User: The target is the polysaccharide biosynthesis protein from Clostridioides difficile.

Target sequence: MIPKKIHYVWFGGPKGNIENICINSWKEKLPEYEIVEWNEKNFDIEKEIKGNKFLEECYKRKLWAFISDYTRIKVLYEQGGVYMDTDMQILKDITPLLENNRLICGYEDDREYINGAIIGVEKGHPFLKDLLEYYEKEVLTSSLFTIPKIMTHLMEKNYKKIDPNNYEEGIRVYDKEYFYPFGI

Starting minibinder: LSKKLASYLRPYAEEAVEIIEARGITELFDKMELHQYLRDTHGLSATEGARVLDAALEEVKRRQ

Predicted starting complex, target first:
């Protein structure tokens, strides 16, 4: 069962109007969900970089977007729940989309790439473990370093596709209209 | 530049090509720094930044 806990990552200064509008939509449409911000105070980046050369280099170079990419995967693996980008506005209760699935995410387009802007998952799901291992062991020697490309690559490599919207291990990939109606 | 790149993103890809060629960008972390720069400077999403960077890298490779 996917926990009713929303994670978002925000390193740095004050949030803008877009982020506030989107986070407020979560509070309005998902009132029974706990909302957790991950930031410098509760994600110990200096601890996490030990033994992780990718993250160490990101921290040294101040590549906050890529640190956020890693952080979302780490907190989801450890706690489960729903990660959302702070520019994602929720228009309807998403709880029905979580039910009977171990992991949910969406396509960002016509099924070419999985998008990492929303990820709902059980604690300890093997796909999240695959992602963490990729960042720790493979990303430094790969051309795939953005989260949509990494997620799509590992999904297709490691999981049997049952149909375009379902993979083994209880993975559901919703079409773009569920989360990204205008496409990117 | 690839015709698949959305028209509104083309100026960003043209800038990225210039940076890649001027700095000789080939290494992973330099590509990641360029991606972050494009996002921070132009307010691009992660996906928009990735598409811009991919188009730019393809164009630089094609010129070689």
């Amino acid at each position: 069962m996917i926990p009713k806990k929303i994670h978002y990552v925000w390193f740095g200064g004050p949030k803008g109007n877009i982020e506030n509008i989107c986070i407020n939509s979560w509070k309005e449409k998902l009132p029974e969900y706990e909302i957790v911000e991950w930031n410098e105070k509760n994600f110990d980046i200096e601890k996490e970089i030990k033994g992780n050369k990718f993250l160490e280099e990101c921290y040294k170079r101040k590549l906050w977007a890529f640190i956020s990419d890693y952080t979302r995967i780490k907190v989801l693996y450890e706690q489960g729940g729903v990660y959302m980008d702070t520019d994602m506005q929720i228009l309807k209760d998403i709880t029905p989309l979580l039910e009977n699935n171990r992991l949910i995410c969406g396509y960002e387009d016509d099924r070419e790439y999985i998008n990492g802007a929303i990820i709902g998952v059980e604690k300890g799901h093997p796909f999240l473990k695959d992602l963490l291992e990729y960042y720790e062991k493979e990303v430094l020697t790969s051309s795939l370093f953005t989260i949509p490309k990494i997620m799509t690559h590992l999904m297709e490599k490691n999981y049997k596709k049952i149909d375009p919207n379902n993979y083994e291990e209880g993975i559901r990939v919703y079409d773009k209209e569920y989360f990204y109606p205008f496409g990117i | 530049l690839s015709k698949k790149l959305a028209s509104y993103l083309r100026p960003y890809a043209e800038e990225a090509v210039e940076i890649i060629e001027a700095r000789g960008i080939t290494e992973l972390f330099d590509k990641m720094e360029l991606h972050q720069y494009l996002r921070d400077t132009h307010g691009l999403s992660a996906t928009e930044g990735a598409r811009v960077l991919d188009a730019a890298l393809e164009e630089v490779k094609r010129r070689q």

Model: All structures and binding effects here are computed predictions, not laboratory measurements.

User: Is L28W+F29H+E33D predicted to reduce the binder's affinity?

Model: Yes, predicted affinity drops sharply. In the starting binder's second helix, Leu28 touches the target's Leu140 and Phe145, Phe29 lies against Phe54, Glu57, Arg61 and Leu140, and Glu33 pairs with Arg61. The variant cannot be placed reliably, so its contacts are unknown. The starting design remains the reference.

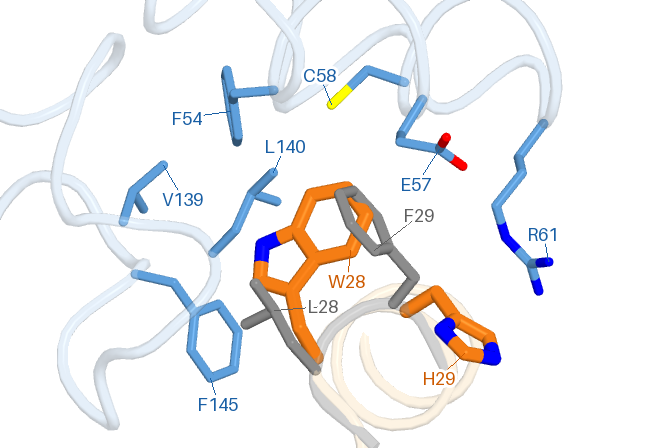
L28W and F29H near the target's Phe54, Arg61, Leu140 and Phe145, with old side chains gray, new ones orange and target residues blue. Throughout, dashed lines are the polar contacts of just the one model drawn; the text follows the consensus of the predictions, so the two can differ.

User: Say we engineer in F29Y+M32Y+D54E. Predicted gain, loss, or no real change?

Model: A large predicted loss, again without a trustworthy pose. In the reference, binder Met32 nestles among the target's Phe54, Leu63, Phe66 and Phe145, while Asp54 on helix three pairs with Lys149. A rigid, polar-tipped tyrosine may suit that oily patch poorly, but no swap is tested alone.

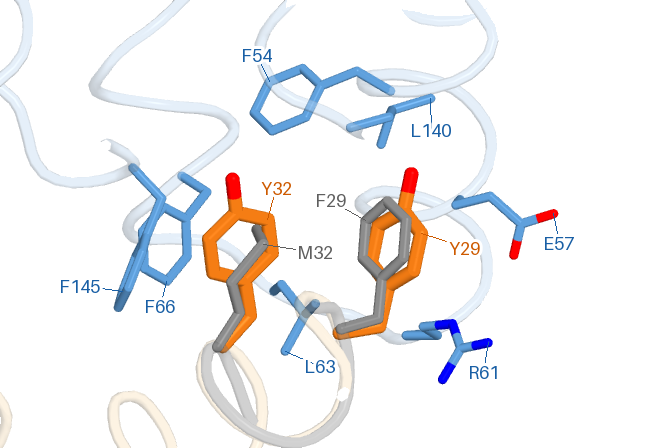
M32Y and F29Y beside the target's Phe54, Leu63, Phe66 and Phe145.

User: Does T47S+A50D make the modelled binder stickier?

Model: Yes, stickier in the model. On helix three, Ser47 keeps threonine's hydrogen bond to the target's Glu108. Asp50 keeps alanine's contact with the target's Thr146 and adds a hydrogen bond, which may help, though the swaps share the credit. This becomes the reference.

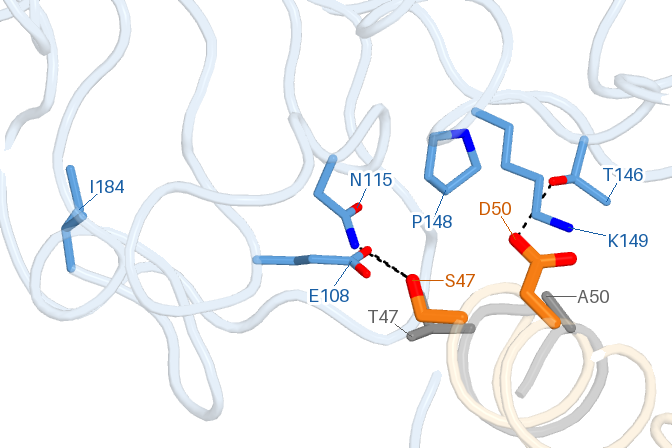
T47S and A50D with the target's Glu108, Thr146 and Lys149.

User: Does F29E+E33Y retain, exceed, or fall short of the reference's predicted binding?

Model: It falls far short. Of the target residues that Phe29 covers, Glu29 touches only Arg61. Tyr33 still meets Leu63 but cannot form glutamate's salt bridge to Arg61, and binder Asp30 loses its bridge too. Giving up both hydrophobic cover and charge pairing probably explains the drop.

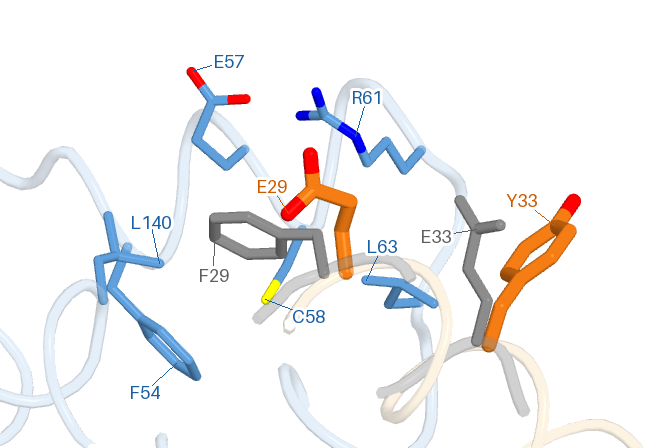
F29E and E33Y around the target's Phe54, Arg61 and Leu63.

User: What's the predicted verdict on M32W+E33V+D50E?

Model: Unfavourable, with weaker predicted binding. Trp32 extends methionine's contacts to the target's Cys58, Val139 and Leu140, and Glu50 adds a salt bridge to Lys149. However, binder Val33 and Asp30 make no bridge to Arg61, and Leu28 and Phe29 lose contact with Phe145 and Phe54, respectively. The bulky ring may displace its neighbours.

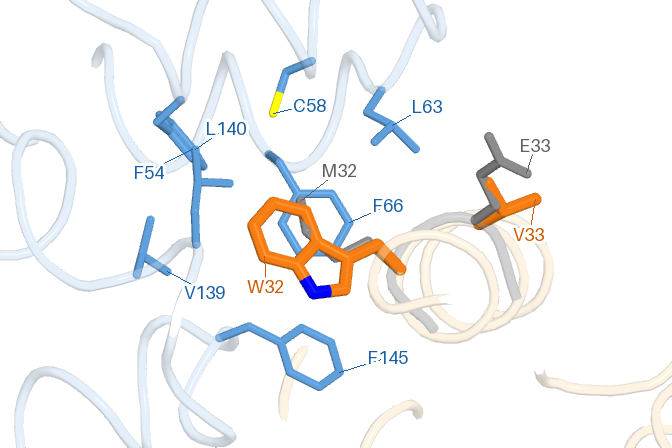
M32W and E33V amid the target's Phe54, Leu63, Phe66 and Phe145.

User: Is L1M expected to reduce affinity?

Model: No, predicted affinity increases. Neither leucine nor methionine at the binder's N-terminus makes lasting contact with the target, so the interface offers no explanation. The reference now includes Met1.

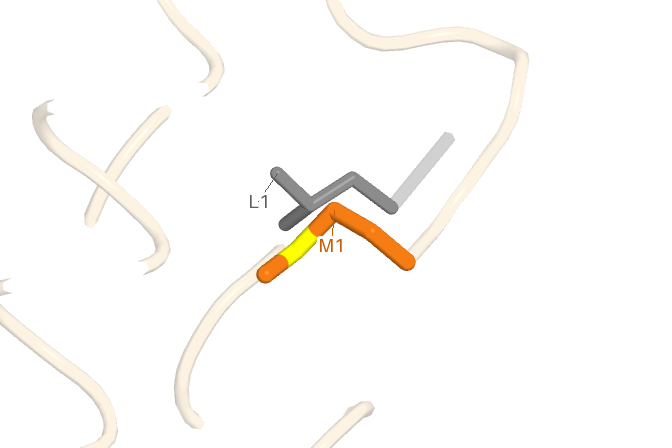
L1M, with no target residue near enough to draw.

User: Suppose we introduce L28T+D30L+E33D. Gain, loss, or no real change in the model?

Model: A large modelled loss. Thr28 keeps leucine's partners and adds a hydrogen bond to the target's Ser142 backbone. But Leu30 gives up aspartate's salt bridge to Arg61, and the shorter Asp33 keeps its bridge while losing Leu63. Binder Phe29 also leaves Phe54. The new bond apparently cannot offset these losses.

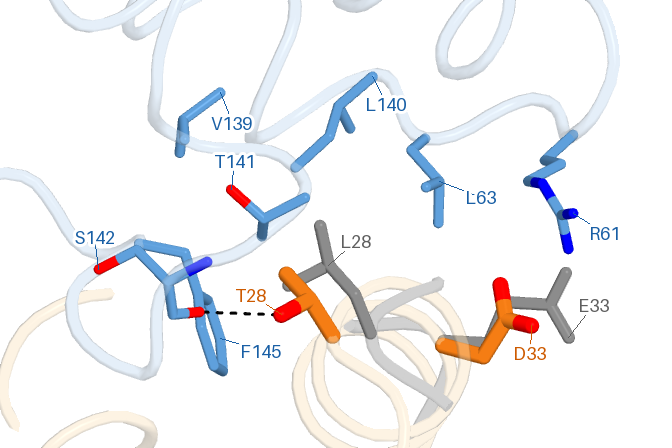
L28T and E33D near the target's Arg61, Leu140, Ser142 and Phe145.

User: Is the binder predicted to be stickier with F29E+M32F?

Model: No, it is predicted to be much less sticky. Glu29 pairs with the target's Arg61, but sits near the like-charged Glu57 and abandons Phe54 and Leu140. Phe32 keeps methionine's aromatic partners while losing Leu63. Repulsion and thinner hydrophobic contact could both contribute.

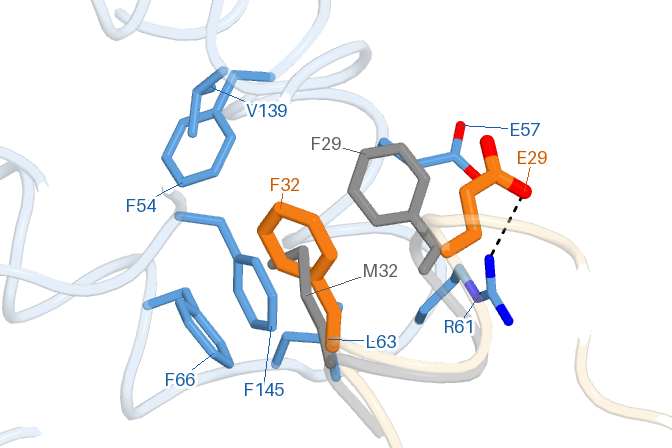
M32F and F29E with the target's Phe54, Glu57, Arg61 and Phe66.

User: Determine whether L28I+D50L retains, exceeds, or falls short of the reference's computed binding.

Model: It falls short. Ile28 adds the target's Val139 to leucine's contacts. Leu50 reaches Phe66 but gives up aspartate's hydrogen bond to Thr146 and its contact with Lys149. The binder's Phe29 also loses Phe54, and Asp30 its salt bridge. Extra greasy contact seems a poor trade here.

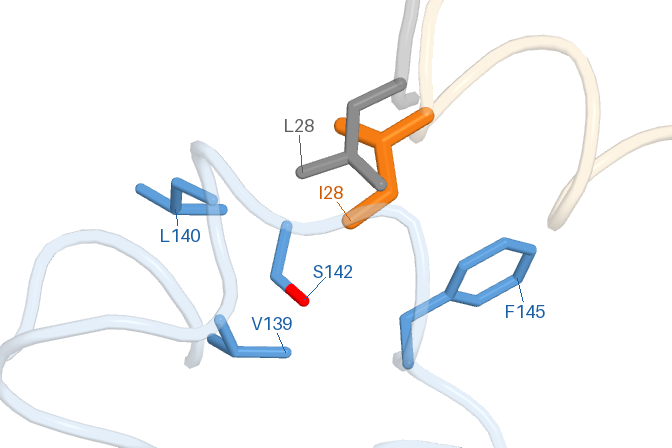
L28I beside the target's Val139, Leu140 and Phe145.

User: What's the computed verdict on F29Y+L53V?

Model: Unfavourable: computed binding weakens. Tyr29 keeps all of phenylalanine's partners, while the shorter Val53 on helix three no longer reaches the target's Phe145. That gap could matter, as could accommodating tyrosine's hydroxyl, and this design cannot separate the two.

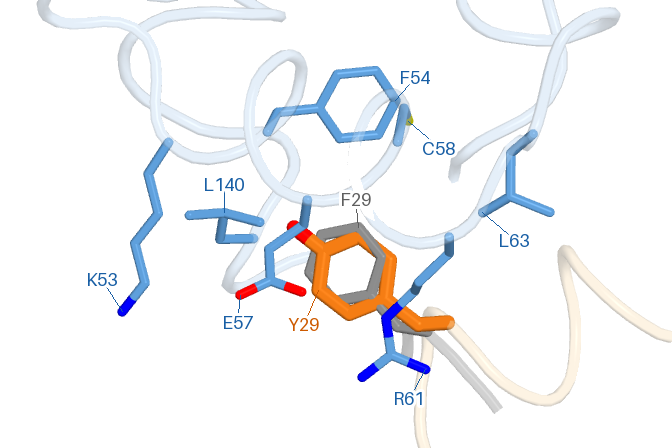
F29Y against the target's Phe54, Glu57, Arg61 and Leu140.

User: Does K31I+M32F+R51D reduce predicted affinity?

Model: Yes, it seems to decrease greatly. Ile31 touches the target's Phe145 as lysine does, and Phe32 keeps methionine's partners. The clearest change is on helix three, where Arg51 bridges to the target's Glu108 and Asp109 but Asp51 makes no stable contact. Reversing the charge beside acidic residues is a likely, though unisolated, cause.

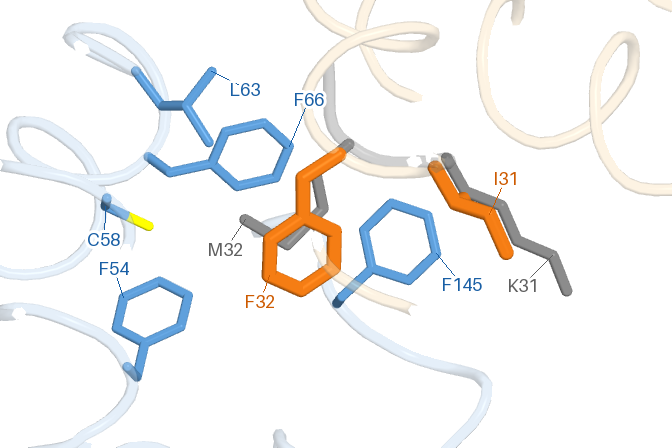
M32F and K31I near the target's Phe54, Leu63, Phe66 and Phe145.

User: Say we put in F29P. Predicted gain, loss, or no real change?

Model: A predicted loss. Proline touches only the target's Arg61, giving up Phe54, Glu57 and Leu140. This lone swap suggests that the aromatic ring's broad coverage matters, although proline may also disturb the helix.

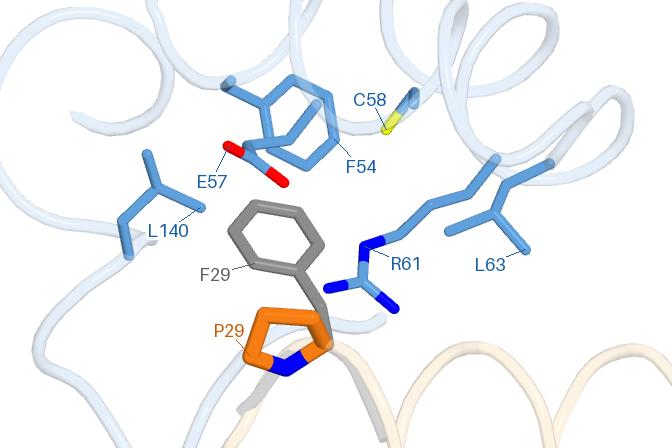
F29P facing the target's Phe54, Glu57, Arg61 and Leu140.

User: Does M32A+A46T+L57F make the binder stickier in the predictions?

Model: Yes, stickier as modelled. Ala32 keeps the target's Phe66 and Phe145 but loses Phe54 and Leu63, while binder Leu28 now reaches Phe54. On helix three, Thr46 rests against the target's Thr146 and Pro148, where alanine only grazes Pro148. Position 57 stays clear of the target either way. The helices may settle more snugly, and all three swaps enter the reference.

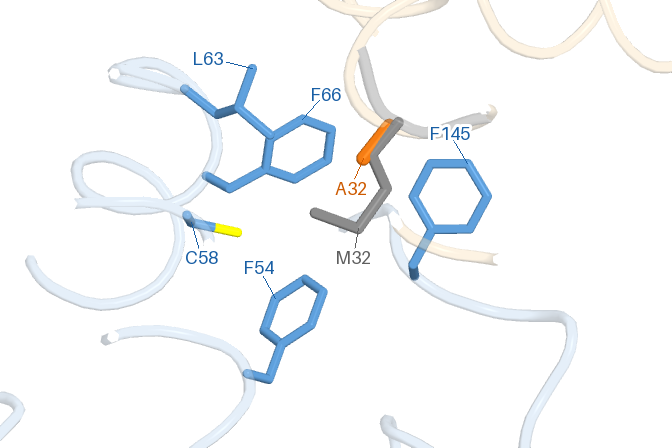
M32A among the target's Phe54, Leu63, Phe66 and Phe145.

User: Does A32M+H35N retain, exceed, or fall short of the reference's modelled binding?

Model: It roughly retains it. Met32 regains the target's Phe54 and Leu63, while binder Leu28 lets go of Phe54. Asn35 keeps histidine's contact with Phe66 and trades Thr146 for Phe145. This hints that alanine at 32 is not essential to the previous gain. The reference stays unchanged.

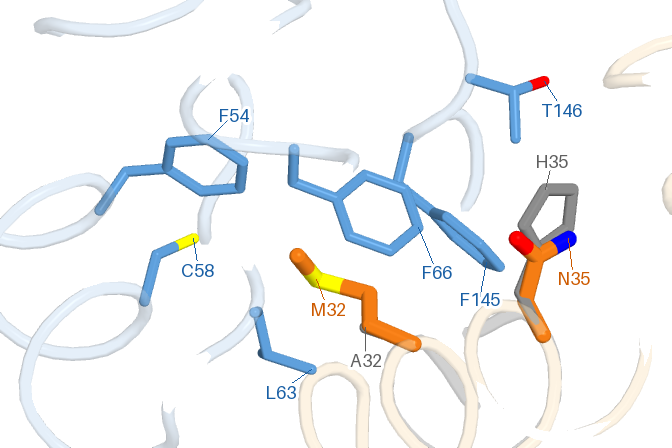
A32M and H35N with the target's Phe54, Phe66, Phe145 and Thr146.

User: What's the verdict from the predictions on L9I?

Model: Unfavourable, with weaker binding expected. Neither side chain at this position in the first helix holds a contact with the target. Binder Arg51 loses the target's Tyr113 and Gln36 gains Ala65, but that explains little. Beta-branched isoleucine may fit the binder's own fold less well.

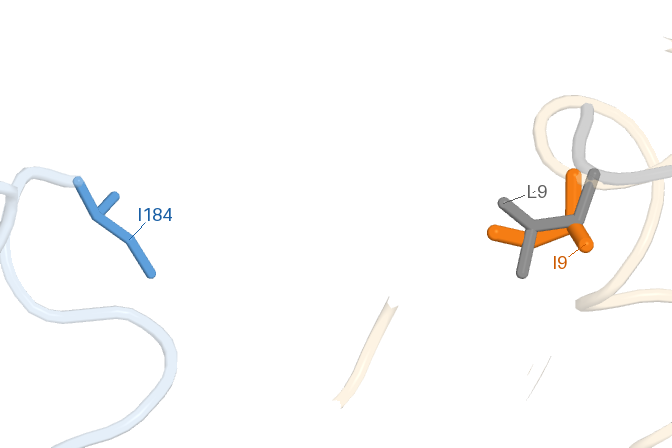
L9I with the target's Ile184.

User: Is L28K+S47T predicted to reduce affinity?

Model: Yes, predicted affinity decreases. Lys28 hydrogen-bonds to the target's backbone at Val139, Leu140 and Ser142, but loses leucine's hydrophobic contact with Leu140. Thr47 touches Glu108 and Tyr113 without the hydrogen bonds that serine now makes to Glu108 and Asn115. Binder Lys31 and Ala32 also leave Phe145, and Thr46 leaves Thr146, suggesting a looser fit.

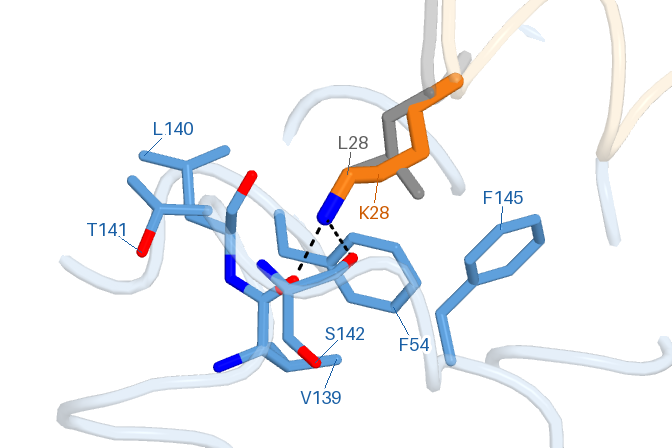
L28K beside the target's Phe54, Val139, Leu140, Ser142 and Phe145.

User: Which design is best overall, and what does this target want?

Model: The best carries L1M+M32A+A46T+T47S+A50D+L57F, with a confidently modelled interface and far better predicted binding than the start.

Final sequence: MSKKLASYLRPYAEEAVEIIEARGITELFDKAELHQYLRDTHGLSTSEGDRVLDAAFEEVKRRQ

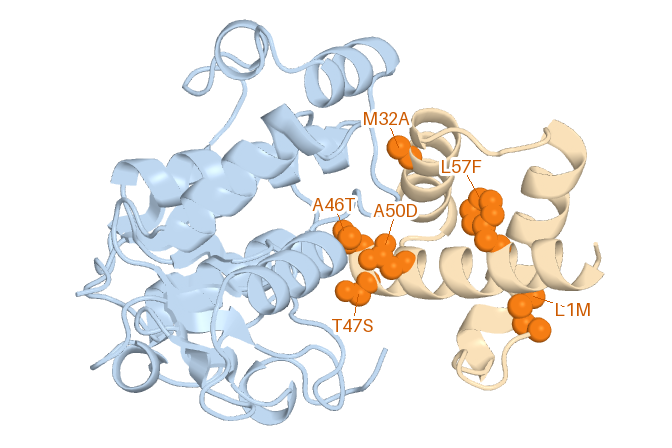
The final complex, with the target pale blue, the binder pale orange and side chains that differ from the start as orange spheres.

The predictions favour a second helix that covers the target's hydrophobic patch of Phe54, Leu63, Phe66, Leu140 and Phe145. That means leucine at binder position 28, phenylalanine at 29, and alanine or methionine at 32. Alongside, acidic Asp30 and Glu33 pair with the target's Arg61, and Gln36 hydrogen-bonds to the backbone around Ala65.

On the third helix they favour mostly polar side chains: Thr46 against the target's Thr146 and Pro148, Ser47 bonding to Glu108 and Asn115, Asp50 bonding to Thr146, positive Arg51 facing Glu108, and negative Asp54 facing Lys149.

They disfavour proline at binder position 29 and isoleucine at 9. On the weaker evidence of combined swaps, they also disfavour charged residues at 28 or 29, aromatics at 32, a shorter side chain at 53, and losing the salt bridges from 30, 33 or 51. Added contacts are not expected to help when they cost the binder these anchors.